User: Which surface of the target does the binder cover?

Reply: An edge strand, nearby loops and parts of two helices on a putative bacterial pterin-4-alpha-carbinolamine dehydratase. All structures and binding outcomes here are computed, not measured.

User: These are the sequences, numbered sequentially rather than by an antibody scheme.

Target: MAADLLSVEEIDEALLTLDGWEVVDDSIRRELEFDDFMEAIDFITRIAVYAEEMDHHPEIRNVYNIVSLALTTHDAGGLTQKDFDLALKIDIEA

Starting nanobody: QVQLVESGGGLVQPGGSLRLSCAASGSDVSLNAHGWYRQAPGKQRELVAHITIKGVTEYADSVKGRFTISRDNAKNTVYLQMNSLKPEDTAVYYCNEKRHTPVPGSVTRQRVSDSWGQGTQVTVSS

Here is the predicted structure of the unmutated complex.
């Protein structure tokens, strides 16, 4: 059973608790620049722990010191509370 | 240059309370995210509490209900109120500030950086 999709109002409210995330289509995205490649990899490794704990995983793109993230709930076809819960955990590490 | 100076640590009996302070200079506490971390001897540093730029708080399970992170923007200071202290809370406590700044020439990319304090010792002993 898919998790409950958030309404437009719920998405707007959830975004108020975050900084630097934007809605693009059915996802929320963030792009971060680190000092160097190793800092970017350390960040990815640290957020991977949260993703495994939640059994909910982001799309991760890494080029040099740039990490681009996208979150969506595939089974639901859009954004759910899981996406925003993970985004908050990711921001702790960023 | 950003500097974070922790204070308020000390020796306390189990069940007691302490309030840690993290005074920031060179940055505006209201514009950045902050965390308290701790490291006990022989262990890895672990997150205790975090407060986002927007004021949303998160806590490690081991301290939920006992610890509270807060900010006083007028004093440019971040606090950790620690209640019902246990021997397991014994550690050096570090303040962290995470800063995100726009990358010149990009509308979406933000540069990440952070600063750490020197730490303050908290010892909970009967």
């Amino acid at each position: 059973m898919a998790a409950d999709l958030l309404s437009v109002e719920e998405i707007d409210e959830a975004l108020l608790t975050l900084d630097g995330w934007e809605v693009v289509d059915d996802s929320i995205r963030r792009e971060l620049e680190f000092d160097d490649f190793m800092e970017a990899i350390d960040f990815i490794t640290r957020i991977a722990v949260y993703a495994e704990e939640m059994d909910h995983h982001p799309e991760i793109r890494n080029v040099y010191n740039i990490v681009s993230l996208a979150l969506t709930t595939h089974d639901a076809g859009g954004l759910t509370q899981k996406d925003f819960d993970l985004a908050l955990k990711i921001d702790i590490e960023a | 240059q950003v500097q974070l100076v922790e204070s308020g640590g000390g020796l306390v009996q189990p069940g007691g309370s302490l309030r840690l302070s993290c005074a920031a200079s060179g940055s505006d506490v209201s514009l950045n995210a902050h965390g308290w971390y701790r490291q006990a001897p022989g262990k890895q540093r672990e997150l205790v509490a975090h407060i986002t730029i927007k004021g949303v708080t998160e806590y490690a399970d081991s301290v939920k209900g006992r610890f509270t992170i807060s900010r006083d923007n007028a004093k440019n200071t971040v606090y950790l109120q620690m209640n019902s202290l246990k021997p397991e809370d014994t550690a050096v406590y570090y303040c962290n500030e995470k800063r995100h700044t726009p990358v010149p020439g990009s509308v979406t990319r933000q540069r990440v950086s952070d600063s750490w304090g020197q730490g303050t010792q908290v010892t909970v002993s009967s």

Binder His50 in CDR2 touches target Ile92. Val112 in CDR3 contacts target Leu32, Phe34, Ala94 and the Glu33 backbone. Should p.His50Gly/p.Val112Leu go into affinity maturation?

Reply: No, it is predicted to undermine binding. The binder shifts, Gly50 only grazes Ile92, and Leu112 has no lasting contact. Either lost packing or a poorly fitting leucine could be responsible.

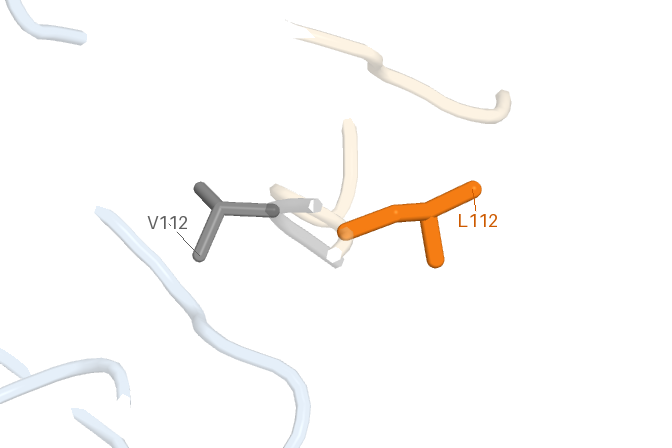
p.Val112Leu with the old binder overlaid on the new pose; close-ups show old side chains gray, new ones orange and any nearby target residues blue. Each close-up shows one of several predicted models, with close polar atoms joined by dashes; the discussion ignores those that don't recur across predictions.

User: Binder Thr108 grazes target Glu22 and Glu31. Arg109 lies against target Glu31, Glu33 and Ile66, forming a salt bridge with Glu31. Does p.Thr108Val/p.Arg109Ser leave binding intact?

Reply: No, predicted binding suffers badly. Val108 settles against the strand and Ser109 hydrogen-bonds to the Glu31 backbone, but these may not compensate for arginine's reach and charge.

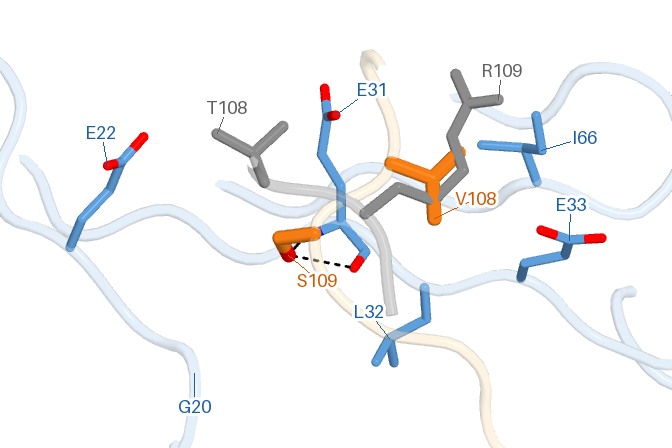
p.Thr108Val/p.Arg109Ser near target Glu31, Leu32, Glu33 and Ile66.

User: Binder His100 hydrogen-bonds to target Arg30 and the backbone of Ala94. If the running best acquires p.His100Phe/p.Arg109His, which way does binding move?

Reply: Most likely far downward. No reliable complex is predicted, so neither mutation's role can be read from contacts.

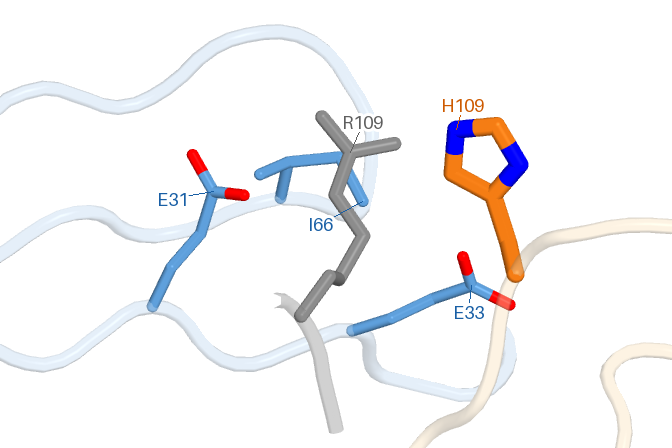
p.Arg109His overlaid on the earlier pose, near target Glu31, Glu33 and Ile66.

User: True or false: p.His100Phe alone, at that same Arg30 and Ala94 contact, weakens the binder.

Reply: True, it is predicted to be much weaker, with no dependable pose. Phenylalanine cannot make histidine's hydrogen bonds, which this version of the binder may need.

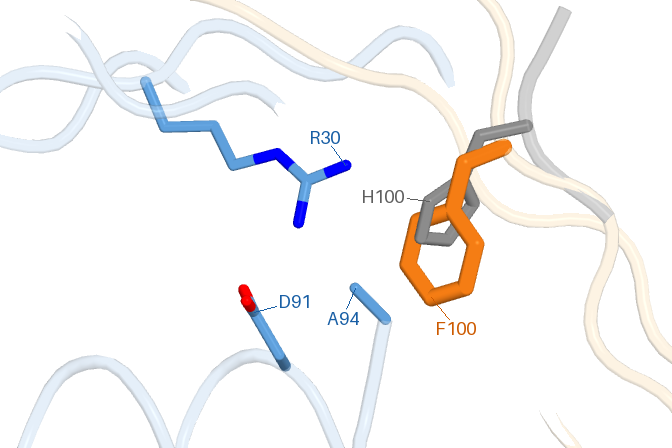
p.His100Phe overlaid on the earlier pose, near target Arg30, Asp91 and Ala94.

User: Binder Val107 has no steady contact. Gln110 hydrogen-bonds to target Arg30 and pairs backbones with Glu31 and Glu33. Does p.Val107Gly/p.Gln110Glu disrupt association?

Reply: No, the prediction favors association, and this becomes the running best. Glu110 keeps the backbone pairing and forms a salt bridge with Arg30, plausibly outweighing repulsion from target Asp19. Gly107 makes no lasting contact but could help the loop bend.

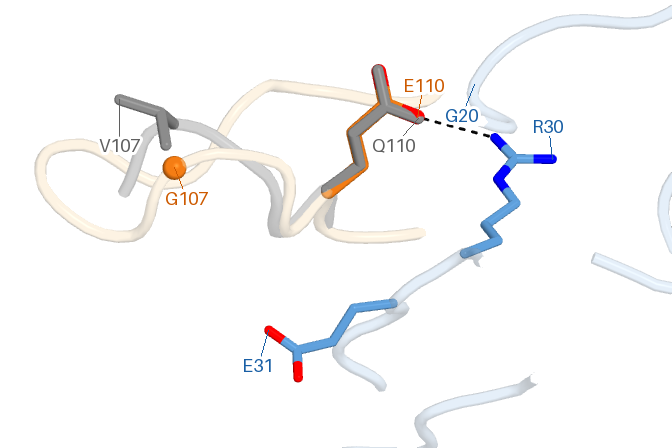
p.Val107Gly/p.Gln110Glu near target Gly20, Arg30 and Glu31.

User: Binder Arg109 and Val112 both grip the target strand around Glu33. Does p.Arg109Phe/p.Val112Leu make association less stable?

Reply: Yes, much less in the prediction, which finds no convincing pose. Losing the charge or crowding the strand may be to blame.

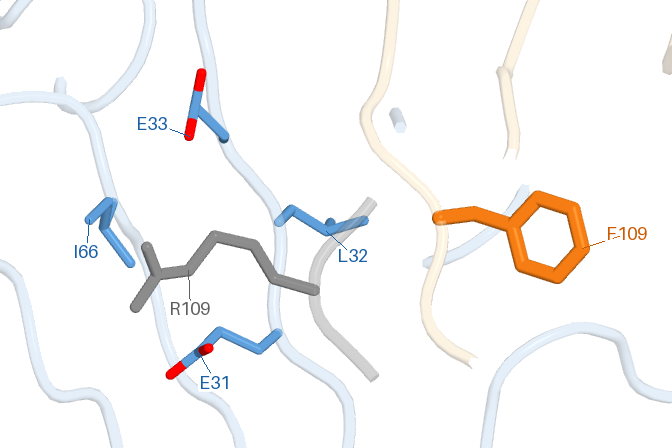
p.Arg109Phe overlaid on the earlier pose, near target Glu31, Glu33 and Ile66.

User: Binder Thr52 brushes target Thr17 and Leu88, while Lys98 rests on target Ala94. Should p.Thr52Pro/p.Lys98Phe go into maturation?

Reply: No, it is predicted to undermine binding severely, and the pose is uncertain. Proline might distort CDR2, or phenylalanine might suit the target's charged C-terminus poorly.

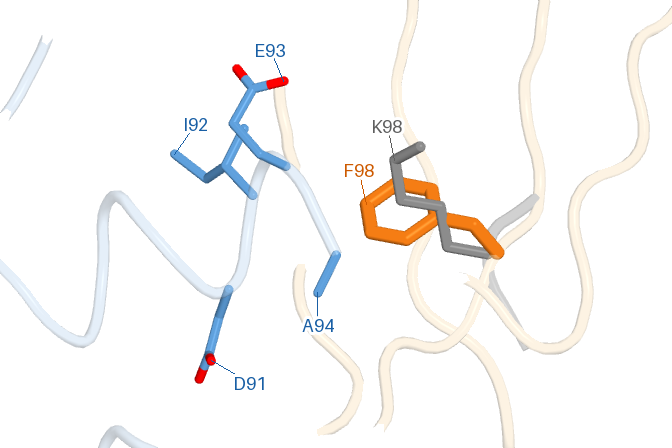
p.Lys98Phe overlaid on the earlier pose, near target Ile92, Glu93 and Ala94.

User: Binder Arg109 and Glu110 form salt bridges with target Glu31 and Arg30, respectively. Does p.Arg109Tyr/p.Glu110Asn leave binding intact?

Reply: No, modelled binding is heavily impaired, without a trustworthy pose. Removing both complementary charges is a plausible cause.

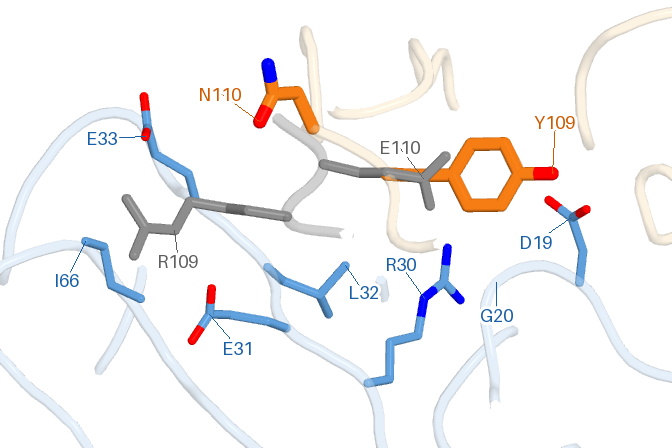
p.Arg109Tyr/p.Glu110Asn overlaid on the earlier pose, near target Arg30, Glu31 and Glu33.

User: Binder Thr108 still skims target Glu22 and Glu31, beside Arg109's salt bridge. Where would p.Thr108Ser/p.Arg109Lys move binding?

Reply: Sharply downward, the prediction suggests. Ser108 remains marginal. Lys109 covers the same residues but loses the bridge, and binder Glu58 loses its own to target Lys89. Positive charge alone seems insufficient.

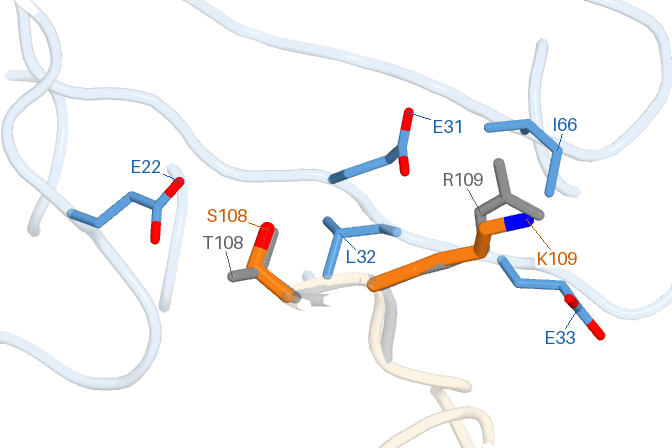
p.Thr108Ser/p.Arg109Lys near target Glu22, Glu31, Glu33 and Ile66.

User: Binder Leu31 in CDR1 has no lasting target contact. True or false: p.Leu31Asp weakens the binder.

Reply: True, as predicted. Asp31 also stays clear of the target, though binder Glu58 loses its bridge to target Lys89. Local contacts do not explain the decline.

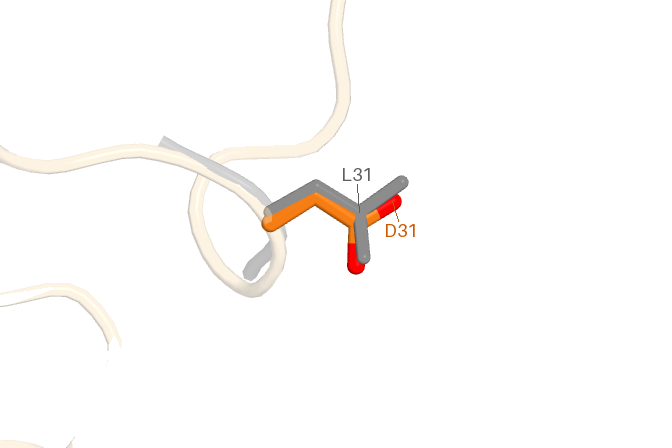
p.Leu31Asp, with no target residue close enough to draw.

User: Binder His50 touches target Ile92, and Arg111 forms salt bridges with target Glu33 and Asp35. Does p.His50Leu/p.Arg111Leu disrupt association?

Reply: Yes, strongly in the model, which cannot place the binder reliably. Leucine at 111 cannot pair with those acids, although the His50 mutation may also contribute.

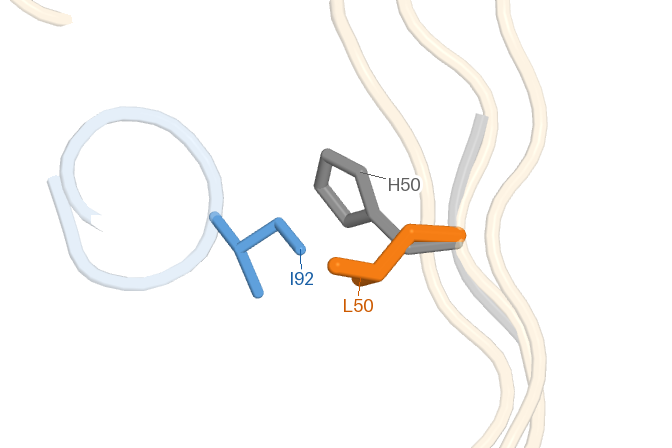
p.His50Leu overlaid on the earlier pose, near target Ile92.

User: Binder Lys98 leans on target Ala94. Does p.Lys98Arg make association less stable?

Reply: Yes, predicted stability falls. Arg98 hydrogen-bonds to the target backbone at Glu93 and Ala94, but approaches target Arg46, and binder His100 loses its hydrogen bonds. Repulsion and displacement probably outweigh the gains.

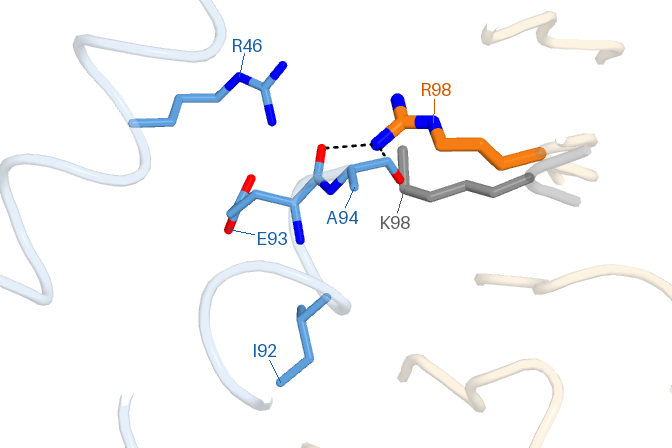
p.Lys98Arg near target Arg46, Glu93 and Ala94.

User: Binder Asp114 makes no steady contact. Should p.Asp114Ser go into maturation?

Reply: Yes, it is predicted to boost binding and becomes the running best. Contacts do not explain this: Ser114 gains none, and binder His100 loses its bond to target Arg30. Shedding negative charge may help against an acidic target.

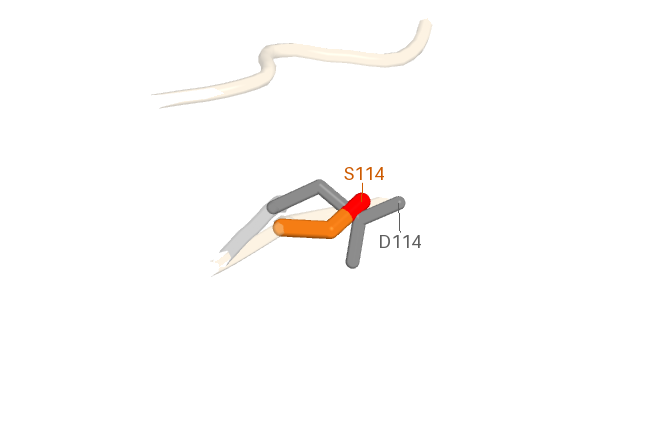
p.Asp114Ser, with no target residue close enough to draw.

User: Binder His100 now holds only target Ala94, and Ser113 has no lasting contact. Does p.His100Phe/p.Ser113Thr leave binding intact?

Reply: Yes, predicted binding improves, giving a new running best. Phe100 nestles against target Arg30, Leu32 and Ala94, while Thr113 makes no steady contact. Phenylalanine fared badly earlier, so context matters. With Glu110 holding Arg30, packing may now be worth more than hydrogen bonding, or Thr113 may help indirectly.

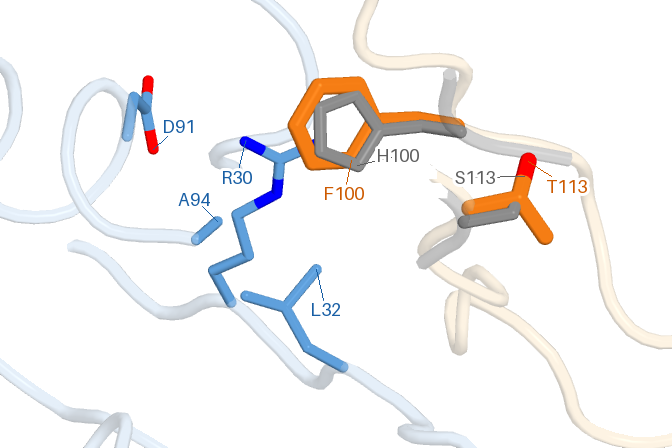
p.His100Phe/p.Ser113Thr near target Arg30, Leu32 and Ala94.

User: Binder Arg109 now bridges to target Glu31 and Glu33, and Arg111 to Glu33. Where would p.Arg109Val/p.Arg111Lys move binding?

Reply: Probably nowhere; the prediction is flat, and the running best stays. Val109 still touches both glutamates, Lys111 pairs with target Glu33 and Asp35, and binder Thr108 hydrogen-bonds to Glu31. These contacts may offset the lost arginine.

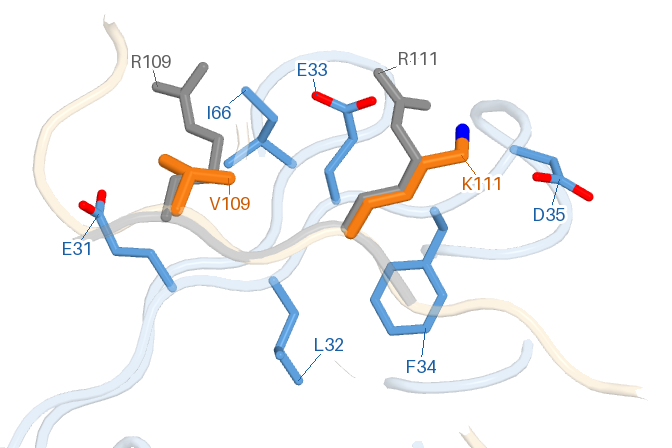
p.Arg109Val/p.Arg111Lys near target Glu31, Glu33 and Asp35.

User: Binder Phe100 covers target Arg30, Leu32 and Ala94, and Arg109 retains its bridges. True or false: p.Phe100Asn/p.Arg109Lys weakens the binder.

Reply: True, predicted binding is far weaker. Asn100 scarcely reaches Arg30 and Ala94, and Lys109 forms no salt bridge. Both losses could contribute.

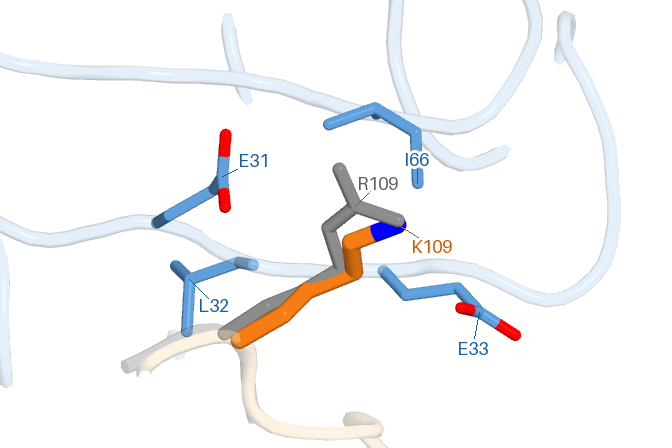
p.Arg109Lys near target Glu31, Glu33 and Ile66.

User: Binder Lys98 contacts target Ala94, and Thr108 grazes target Glu22 and Glu31. Does p.Lys98Ile/p.Thr108Val disrupt association?

Reply: Yes, modelled association weakens. Ile98 only brushes target Ile92 and Ala94, and Val108 stays marginal. Lysine's reach and charge may be missed.

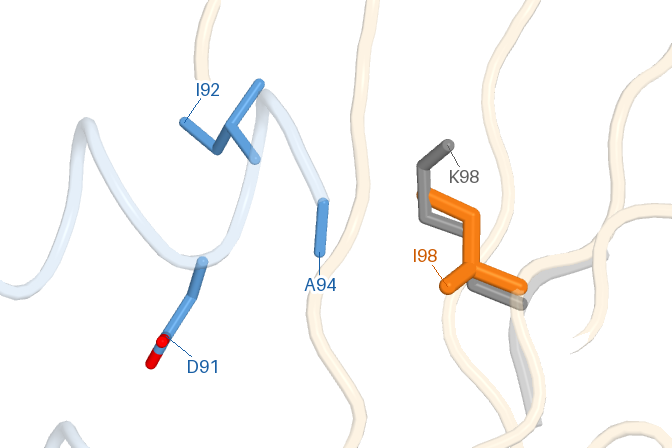
p.Lys98Ile near target Asp91, Ile92 and Ala94.

User: Which design is best overall?

Reply: The one carrying p.His100Phe/p.Val107Gly/p.Gln110Glu/p.Ser113Thr/p.Asp114Ser. It is predicted to bind far better than the start, with a confidently modelled interface.

Final nanobody: QVQLVESGGGLVQPGGSLRLSCAASGSDVSLNAHGWYRQAPGKQRELVAHITIKGVTEYADSVKGRFTISRDNAKNTVYLQMNSLKPEDTAVYYCNEKRFTPVPGSGTRERVTSSWGQGTQVTVSS

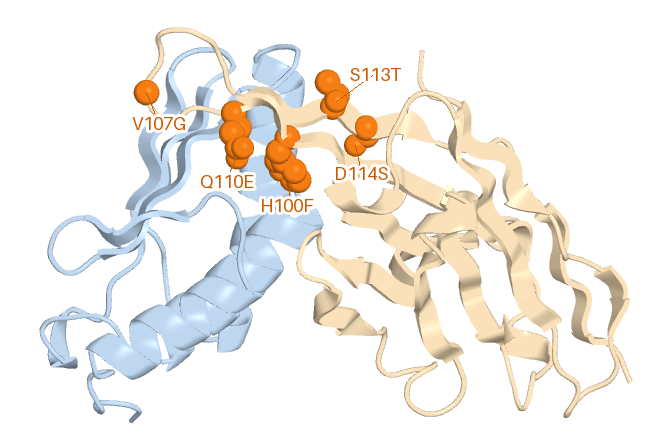
The final complex, target pale blue and binder pale orange, with mutated side chains as orange spheres.

User: What does this target want from a binder?

Reply: The predictions favor a CDR3 that pairs backbones with target Glu31 and Glu33 through positions 110 and 112. Binder Glu110 complements target Arg30, Arg109 and a basic residue at 111 meet the strand's acids, and compact Val112 fits against target Leu32 and Phe34. Valine at 109 is tolerated alongside Lys111. Near target Ala94, they favor binder Lys98 and, with the other retained mutations, Phe100. CDR2 supplies His50 against target Ile92 and Glu58 opposite target Lys89.

They disfavor arginine at binder position 98 and aspartate at 31 or 114. Designs with lysine or aromatics at 109, or leucine at 111 or 112, also fare worse, though always with a second mutation that may share the blame.